# Editing a nanobody against the heat shock protein HspQ

A tryptophan on a helix was the landmark of this site on the bacterial heat shock protein HspQ, which also included a short strand and several loops. All binding verdicts came from predicted interfaces, so structures and outcomes alike were computed, not measured.

Target sequence: MTAATRFSVGELVHHRKFGYRGVIVGVDPVFAGSDEWYEAVARSRPPRDQPWYHVLVDGDTHSTYVAERHLEADTSGVQIEHPDLGRYFDRFVNGRYGRGTGSRIH

Starting nanobody: QVQLVESGGGMVQPGGSLRLSCAASGFTYDSISESWVRRAPGKGPEWVSDIYVEDDTAYYADSVKGRFTISRDNAKNTLYLQMNSLKPEDTALYYCVKTFIRNDIPLLSWGQGTQVTVSS

A model of the two together, with the target as the first chain:
């Protein structure tokens, strides 16, 4: 699902408010979490009917689940550090993470 | 650093039961919610259940309501998913996920997953 989304798996992004950088590892065209998670966690109440992204956070061991409006493209070309990178990607080319043939991650 | 390790997966016949466990170890944060997410072959993630730490309120996806029960044991730092009346469509890799707030940022920690296979 890419026609209505700004970002795709492997792209570098940064959070508009918190300033952290990361890489997209999953794309949901609309919010896919539970209503209870949204009520407890999404304090700015971003739209649920727009894309939400799974992001590995640079310099951290955690990830985020973030509405599209909170993200901007990161054009620095600078790799991130995250212990789970190898679960998703095996290469970094032209500022973007990717996978070679035969690699599968969850 | 938090490490989450799922266990209790395996192969069962339709109609069977399994109980999944997720043990948290290492440096632990107080989570605000804890979740089970599954990924079936060739499909994207499906959030099947959440439990909220403050009041133990539970949420279930329609696909599992009435068959799955989420629970926590705080003394053992362990999250559970009791799965009853299992169906072939429940076949998936099941992940434990904990959600924390740190510096106002919602952060998620994921386990490695445990395989559940339901087949006759």
């Amino acid at each position: 699902m890419t026609a209505a989304t700004r970002f795709s798996v492997g792209e570098l992004v940064h959070h508009r408010k918190f300033g952290y950088r990361g890489v997209i590892v999953g794309v949901d065209p609309v919010f896919a979490g539970s209503d209870e998670w949204y009520e407890a966690v999404a304090r700015s109440r971003p739209p649920r009917d727009q894309p939400w992204y799974h992001v590995l956070v640079d310099g951290d061991t955690h990830s985020t689940y973030v509405a599209e409006r909170h993200l901007e493209a990161d054009t620095s070309g600078v790799q991130i550090e995250h212990p789970d990178l190898g679960r998703y990607f095996d290469r970094f080319v032209n500022g973007r993470y990717g996978r070679g043939t035969g690699s599968r991650i969850h | 650093q938090v490490q989450l390790v799922e266990s209790g997966g395996g192969m069962v016949q339709p109609g069977g039961s399994l109980r999944l466990s997720c043990a948290a170890s290492g440096f632990t944060y107080d989570s605000i919610s804890e979740s089970w997410v599954r990924r079936a072959p060739g499909k994207g993630p499906e959030w099947v259940s959440d439990i909220y730490v403050e009041d133990d309120t539970a949420y279930y996806a329609d696909s599992v309501k009435g068959r799955f029960t989420i629970s926590r044991d705080n003394a053992k730092n362990t999250l559970y998913l009791q799965m009853n009346s299992l169906k072939p469509e429940d076949t998936a890799l099941y992940y434990c996920v904990k959600t924390f707030i740190r510096n106002d940022i919602p952060l998620l920690s994921w386990g490695q997953g445990t395989q559940v296979t339901v087949s006759s």

Numbering ran sequentially along each chain, without an antibody scheme. Each step edited the parent, meaning the best design up to that point. Residues belong to the nanobody unless marked as the target's.

## CDR3 and CDR1

Step 1, I105V in CDR3, was predicted to be tolerated, and the parent stayed as it was. Valine lay against target F18 and Y20 as isoleucine had, suggesting that this aromatic patch could accept a slightly smaller hydrophobic partner.

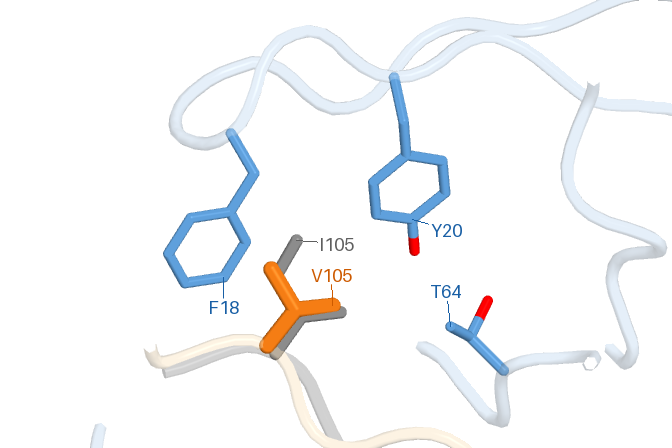
I105V beside target F18, Y20 and T64, with the old side chain in gray, the new one in orange and target residues in blue. In every panel, a dashed line is a polar contact in that particular model; some don't hold up in repeat predictions, and the text doesn't count them.

In step 2, the CDR3 edit L107I underperformed in silico and was dropped. Both isomers touched target H62, but F100 lost its own contact with that histidine. Moving the branch closer to the backbone may have disturbed their shared packing.

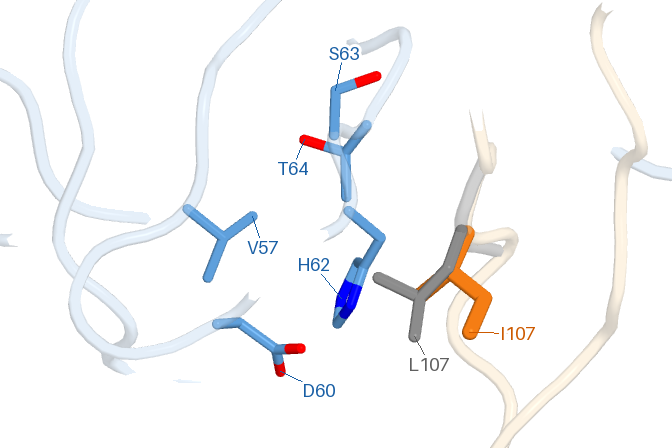
L107I with target V57, D60, H62, S63 and T64.

Step 3 paired I105Y with S109G in CDR3 and was expected to reduce affinity, so neither was kept. Tyrosine still met target F18 and Y20, position 109 still only grazed target H62, and the P106 backbone gained a hydrogen bond to target T64. These contacts did not explain the decline, which could have reflected the bulkier ring or the flexibility of glycine.

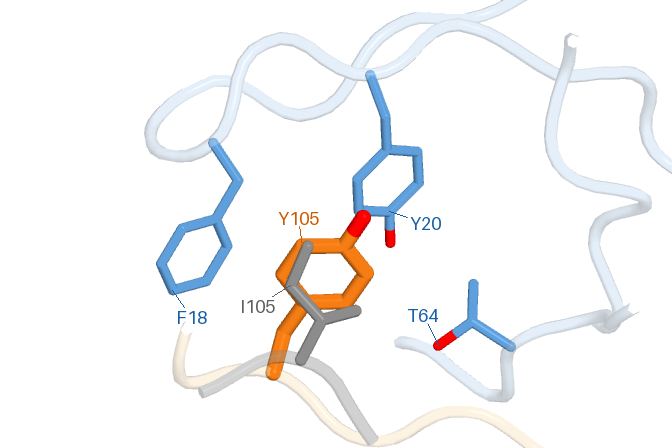
I105Y with target F18, Y20 and T64.

Y29F in CDR1, step 4, left predicted binding about the same and was not adopted. Neither ring made a lasting target contact in this parent, so the hydroxyl apparently contributed little there.

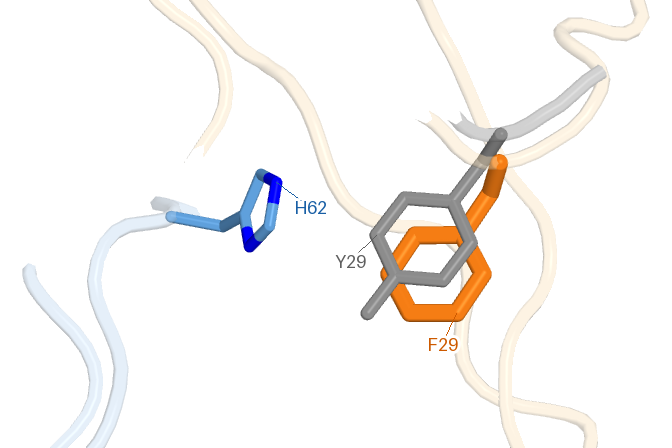
Y29F near target H62.

With P106N in step 5, the nanobody was less likely to bind, by the model, and proline stayed. Asparagine preserved the contact with target V41 and added a hydrogen bond to its backbone. Proline restricts backbone motion, and its shaping of CDR3 may have been worth more than the new bond.

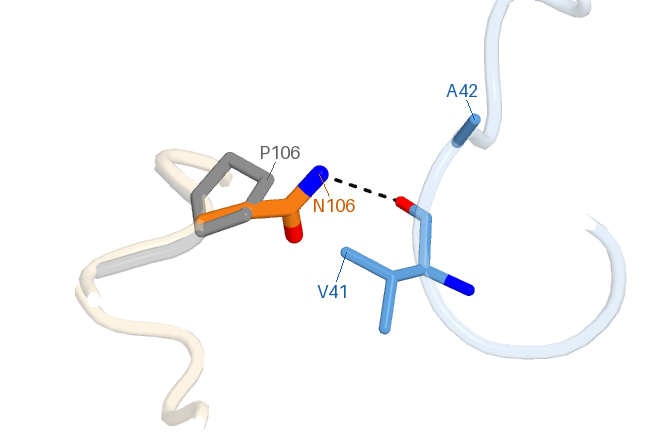
P106N beside target V41 and A42.

Step 6, L107Q, was predicted to destabilize the complex and was discarded. Glutamine reached target H62 as leucine had, but a polar amide probably made a poorer packing surface for the ring.

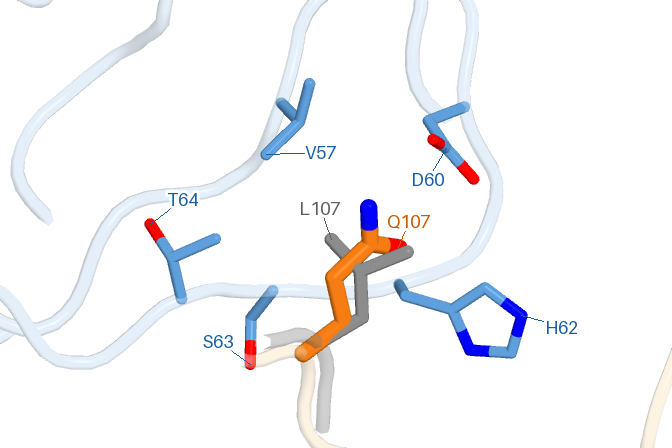
L107Q with target V57, D60, H62, S63 and T64.

Step 7 introduced D30S in CDR1, which outperformed the parent in silico and was carried forward. Neither aspartate nor serine engaged the target steadily. In the framework, V2 gained a contact with target H62 while Q1 left target T61. Any benefit of removing the charge was presumably indirect, since the contacts offered no clear cause.

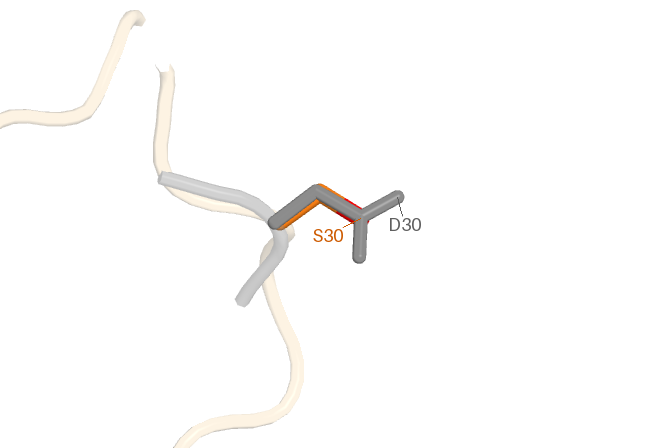
D30S, with no target residue close enough to be drawn.

## The target strand and its surroundings

L107H, step 8, was predicted to be strongly damaging and was rejected. The new histidine still rested on target H62, although V2 no longer did. A flat, polar ring seemed a poor substitute for the aliphatic shape of leucine.

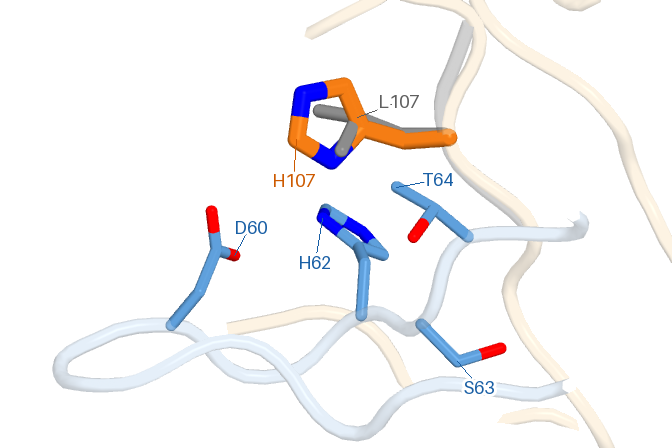
L107H with target D60, H62, S63 and T64.

Step 9 made the neighbouring edit L108H, which was expected to reduce affinity sharply and was not kept. Leucine had packed against target W37, T64 and Y65 while pairing its backbone with that of target S63. Histidine kept the pairing and touched target W37, S63 and T64, but lost target Y65 and a further hydrogen bond to target S63. Elsewhere, V2 and W110 left target H62 and H54, respectively, while D104 picked up target F18. The surface between helix and strand appeared to prefer a nonpolar side chain.

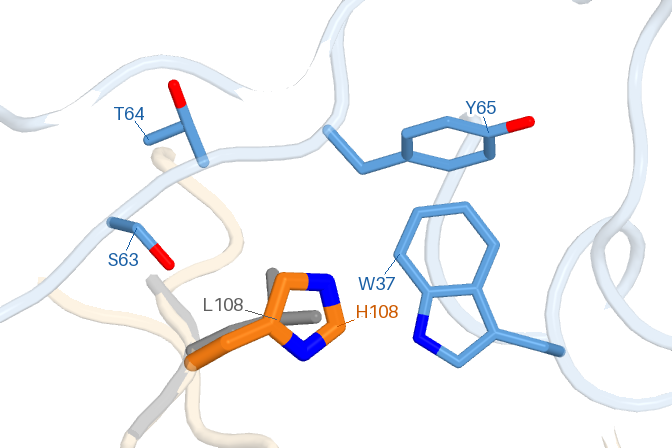
L108H with target W37, S63, T64 and Y65.

Step 10 combined L107P and L108H, leaving the nanobody far less likely to bind, by the model, and both leucines stayed. The variant could not be placed reliably on the target, so its contacts were unknown. L108H had already been damaging alone, and proline may also have distorted the backbone that paired with target S63.

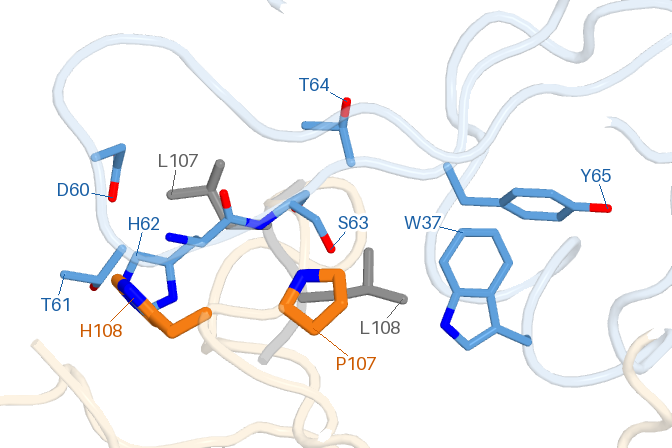
L107P and L108H laid onto the parent's pose, with target W37 and D60 through Y65.

In step 11, I105T underperformed by a wide margin in silico and was set aside. Threonine retained target F18 but not Y20, and V2 lost target H62. Because the similarly sized valine had been tolerated, the likelier cause was a hydroxyl placed against the aromatic patch.

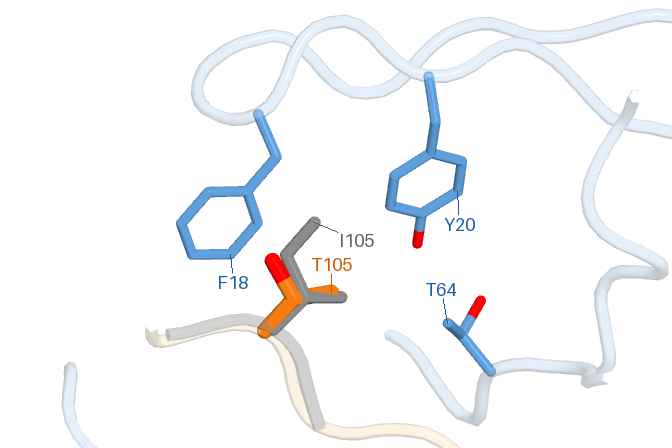
I105T with target F18, Y20 and T64.

Step 12 joined Y59G in CDR2 with T99A in CDR3, a pair predicted to destabilize the complex severely, and neither was retained. Glycine gave up the tyrosine's packing on target E36. Alanine only brushed target W37, whereas threonine had hydrogen-bonded to it and packed against both it and target V41. T57 gained a contact with target E36, but V2, Y52 and L108 each lost an interaction. Either truncation could have loosened the hold on the helix.

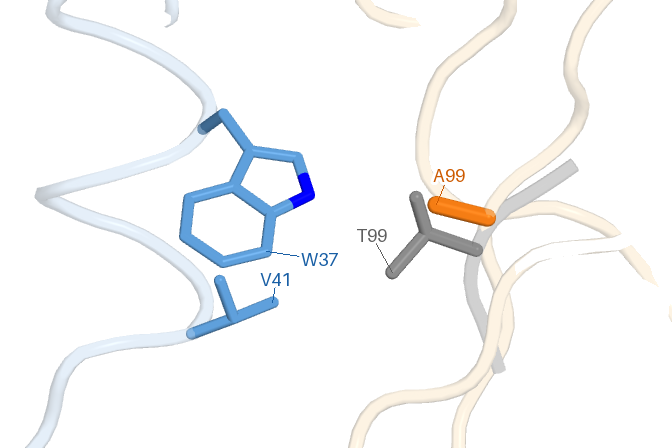
T99A beside target W37 and V41.

L107R in step 13 was expected to reduce affinity and was also left behind. Arginine maintained contact with target H62 and formed a salt bridge with target D60, already the partner of R102. The added charge pair apparently did not make up for the fit of leucine.

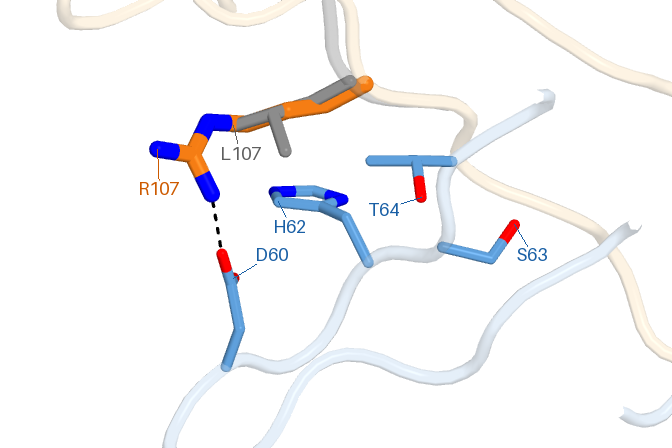
L107R with target D60, H62, S63 and T64.

## The target helix and the aromatic patch

Step 14, S33L in CDR1, was predicted to be advantageous and joined D30S in the parent. Serine had scarcely reached target W37, whereas leucine packed against it, plausibly covering more of the broad indole ring. Contacts also appeared between Q1 and target T61, D50 and target E36, and D104 and target F18. In exchange, Y52 lost its hydrogen bond to the target W37 backbone, L108 left target Y65, and W110 left target H54.

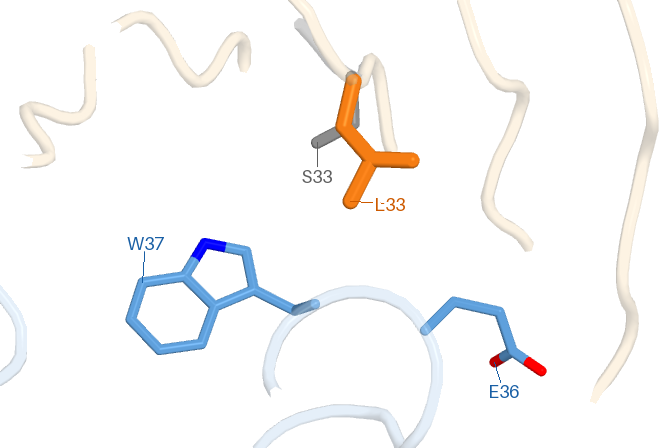
S33L beside target E36 and W37.

The CDR3 edits T99V and R102P, step 15, greatly underperformed in silico and were discarded. Valine, lacking the threonine hydroxyl, lost the hydrogen bond to target W37 and only skimmed target W37 and V41. Proline removed the salt bridge to target D60, and contacts made by Q1, D104 and Q112 also lapsed. Both polar anchors may have mattered, but their effects could not be separated.

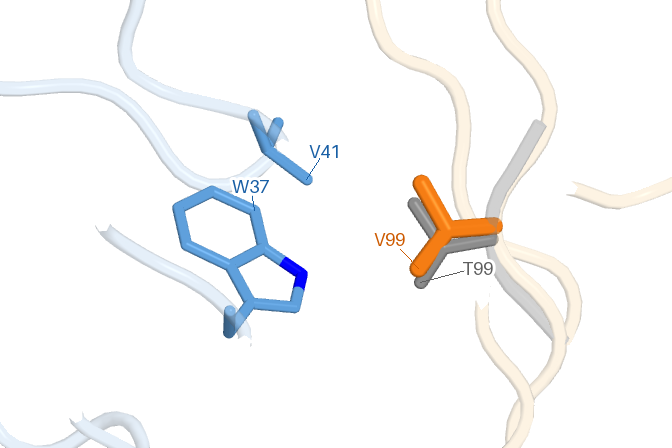
T99V beside target W37 and V41.

Step 16 combined D50Q in CDR2 with T99Y and was predicted to be highly damaging, so the parent stood. Glutamine kept the hydrogen bond to target S34 and removed a negative charge close to target E36, though it no longer packed there. Tyrosine touched target V41 in place of target W37. P106 shifted from target V41 to target F18, which D104 left, and L108 lost target T64. The large ring may have displaced CDR3, although neither edit was tested alone.

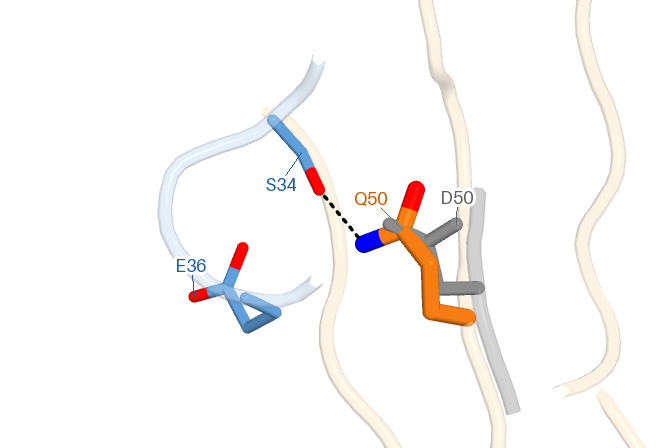
D50Q beside target S34 and E36.

N103D with I105V, step 17, made little difference in silico and was not carried forward. Asparagine had only a glancing contact with target F18, and aspartate had no stable one. Valine held target F18 but this time lost target Y20, while Q1 and D104 also lost contacts. This suggested that losing target Y20 was not enough to explain the earlier threonine result.

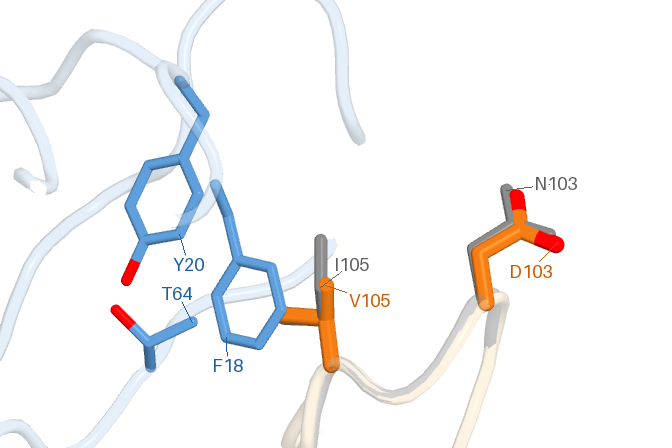
I105V and N103D with target F18, Y20 and T64.

Step 18 brought Y52F and T57K into CDR2, a pair expected to enhance affinity, and both were kept. Phenylalanine gave up the tyrosine's hydrogen bond to the target E36 backbone, stayed against that residue and added packing on target A40. Position 57 had no persistent contact before or after. Q1, D50 and Q112 lost contacts with target T61, E36 and R87, respectively. A less polar ring may have suited the helix, or lysine may have offset nearby negative charge, but neither edit could be credited alone.

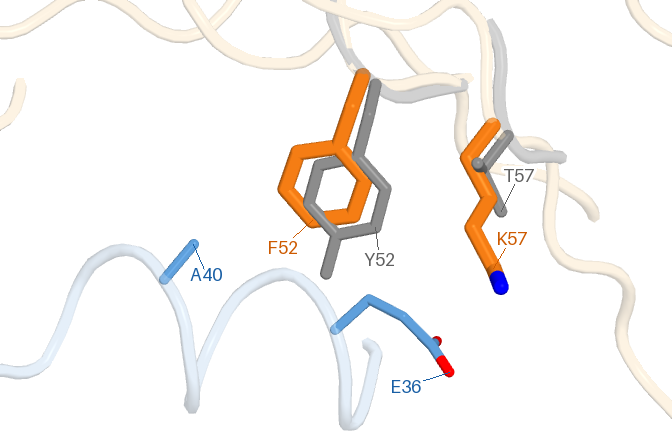
Y52F and T57K with target E36 and A40.

## The whole interface

The best design carried D30S, S33L, Y52F and T57K. It was far more likely to bind than the starting nanobody, by the model, and its interface was predicted with confidence.

Final nanobody: QVQLVESGGGMVQPGGSLRLSCAASGFTYSSILESWVRRAPGKGPEWVSDIFVEDDKAYYADSVKGRFTISRDNAKNTLYLQMNSLKPEDTALYYCVKTFIRNDIPLLSWGQGTQVTVSS

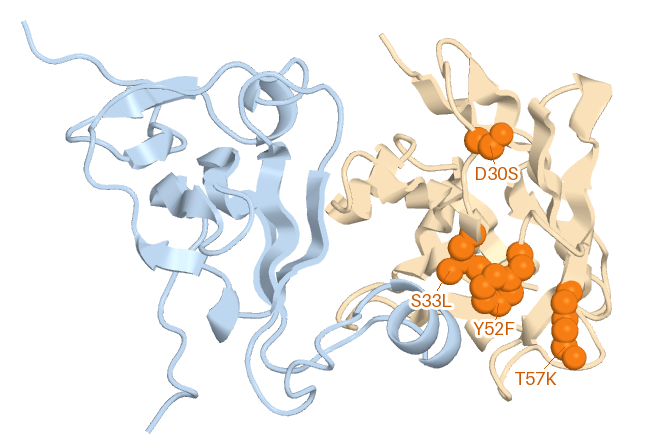
The whole final complex, with the target in pale blue, the nanobody in pale orange and the side chains that differ from the start as orange spheres.

Around target W37, the predictions favored hydrophobic cover from L33, W47 and L108, together with a small hydrogen-bonding residue, T99. Aromatic rings at 52 and 59 lined the same helix at target E36, D50 bonded to target S34, and proline at 106 rested on target V41. Along the target strand and its adjoining loop, the preferred design used leucine at 107 against target H62, leucine at 108 with its backbone paired to target S63, and R102 opposite target D60. V2, Y29, F100 and S109 also surrounded target H62, with Y29 and S109 forming hydrogen bonds to it in the final complex. Target F18 and Y20 were best matched by isoleucine or valine at 105.

The predictions disfavored polar replacements at 105 through 108, even those that added a hydrogen bond or salt bridge, and at 107 they disfavored isoleucine as well. Every variant that replaced T99 fared far worse in silico, although each also carried a second edit. Overall, they favored preserving the CDR3 contacts and adding nonpolar packing against the target helix from the other loops.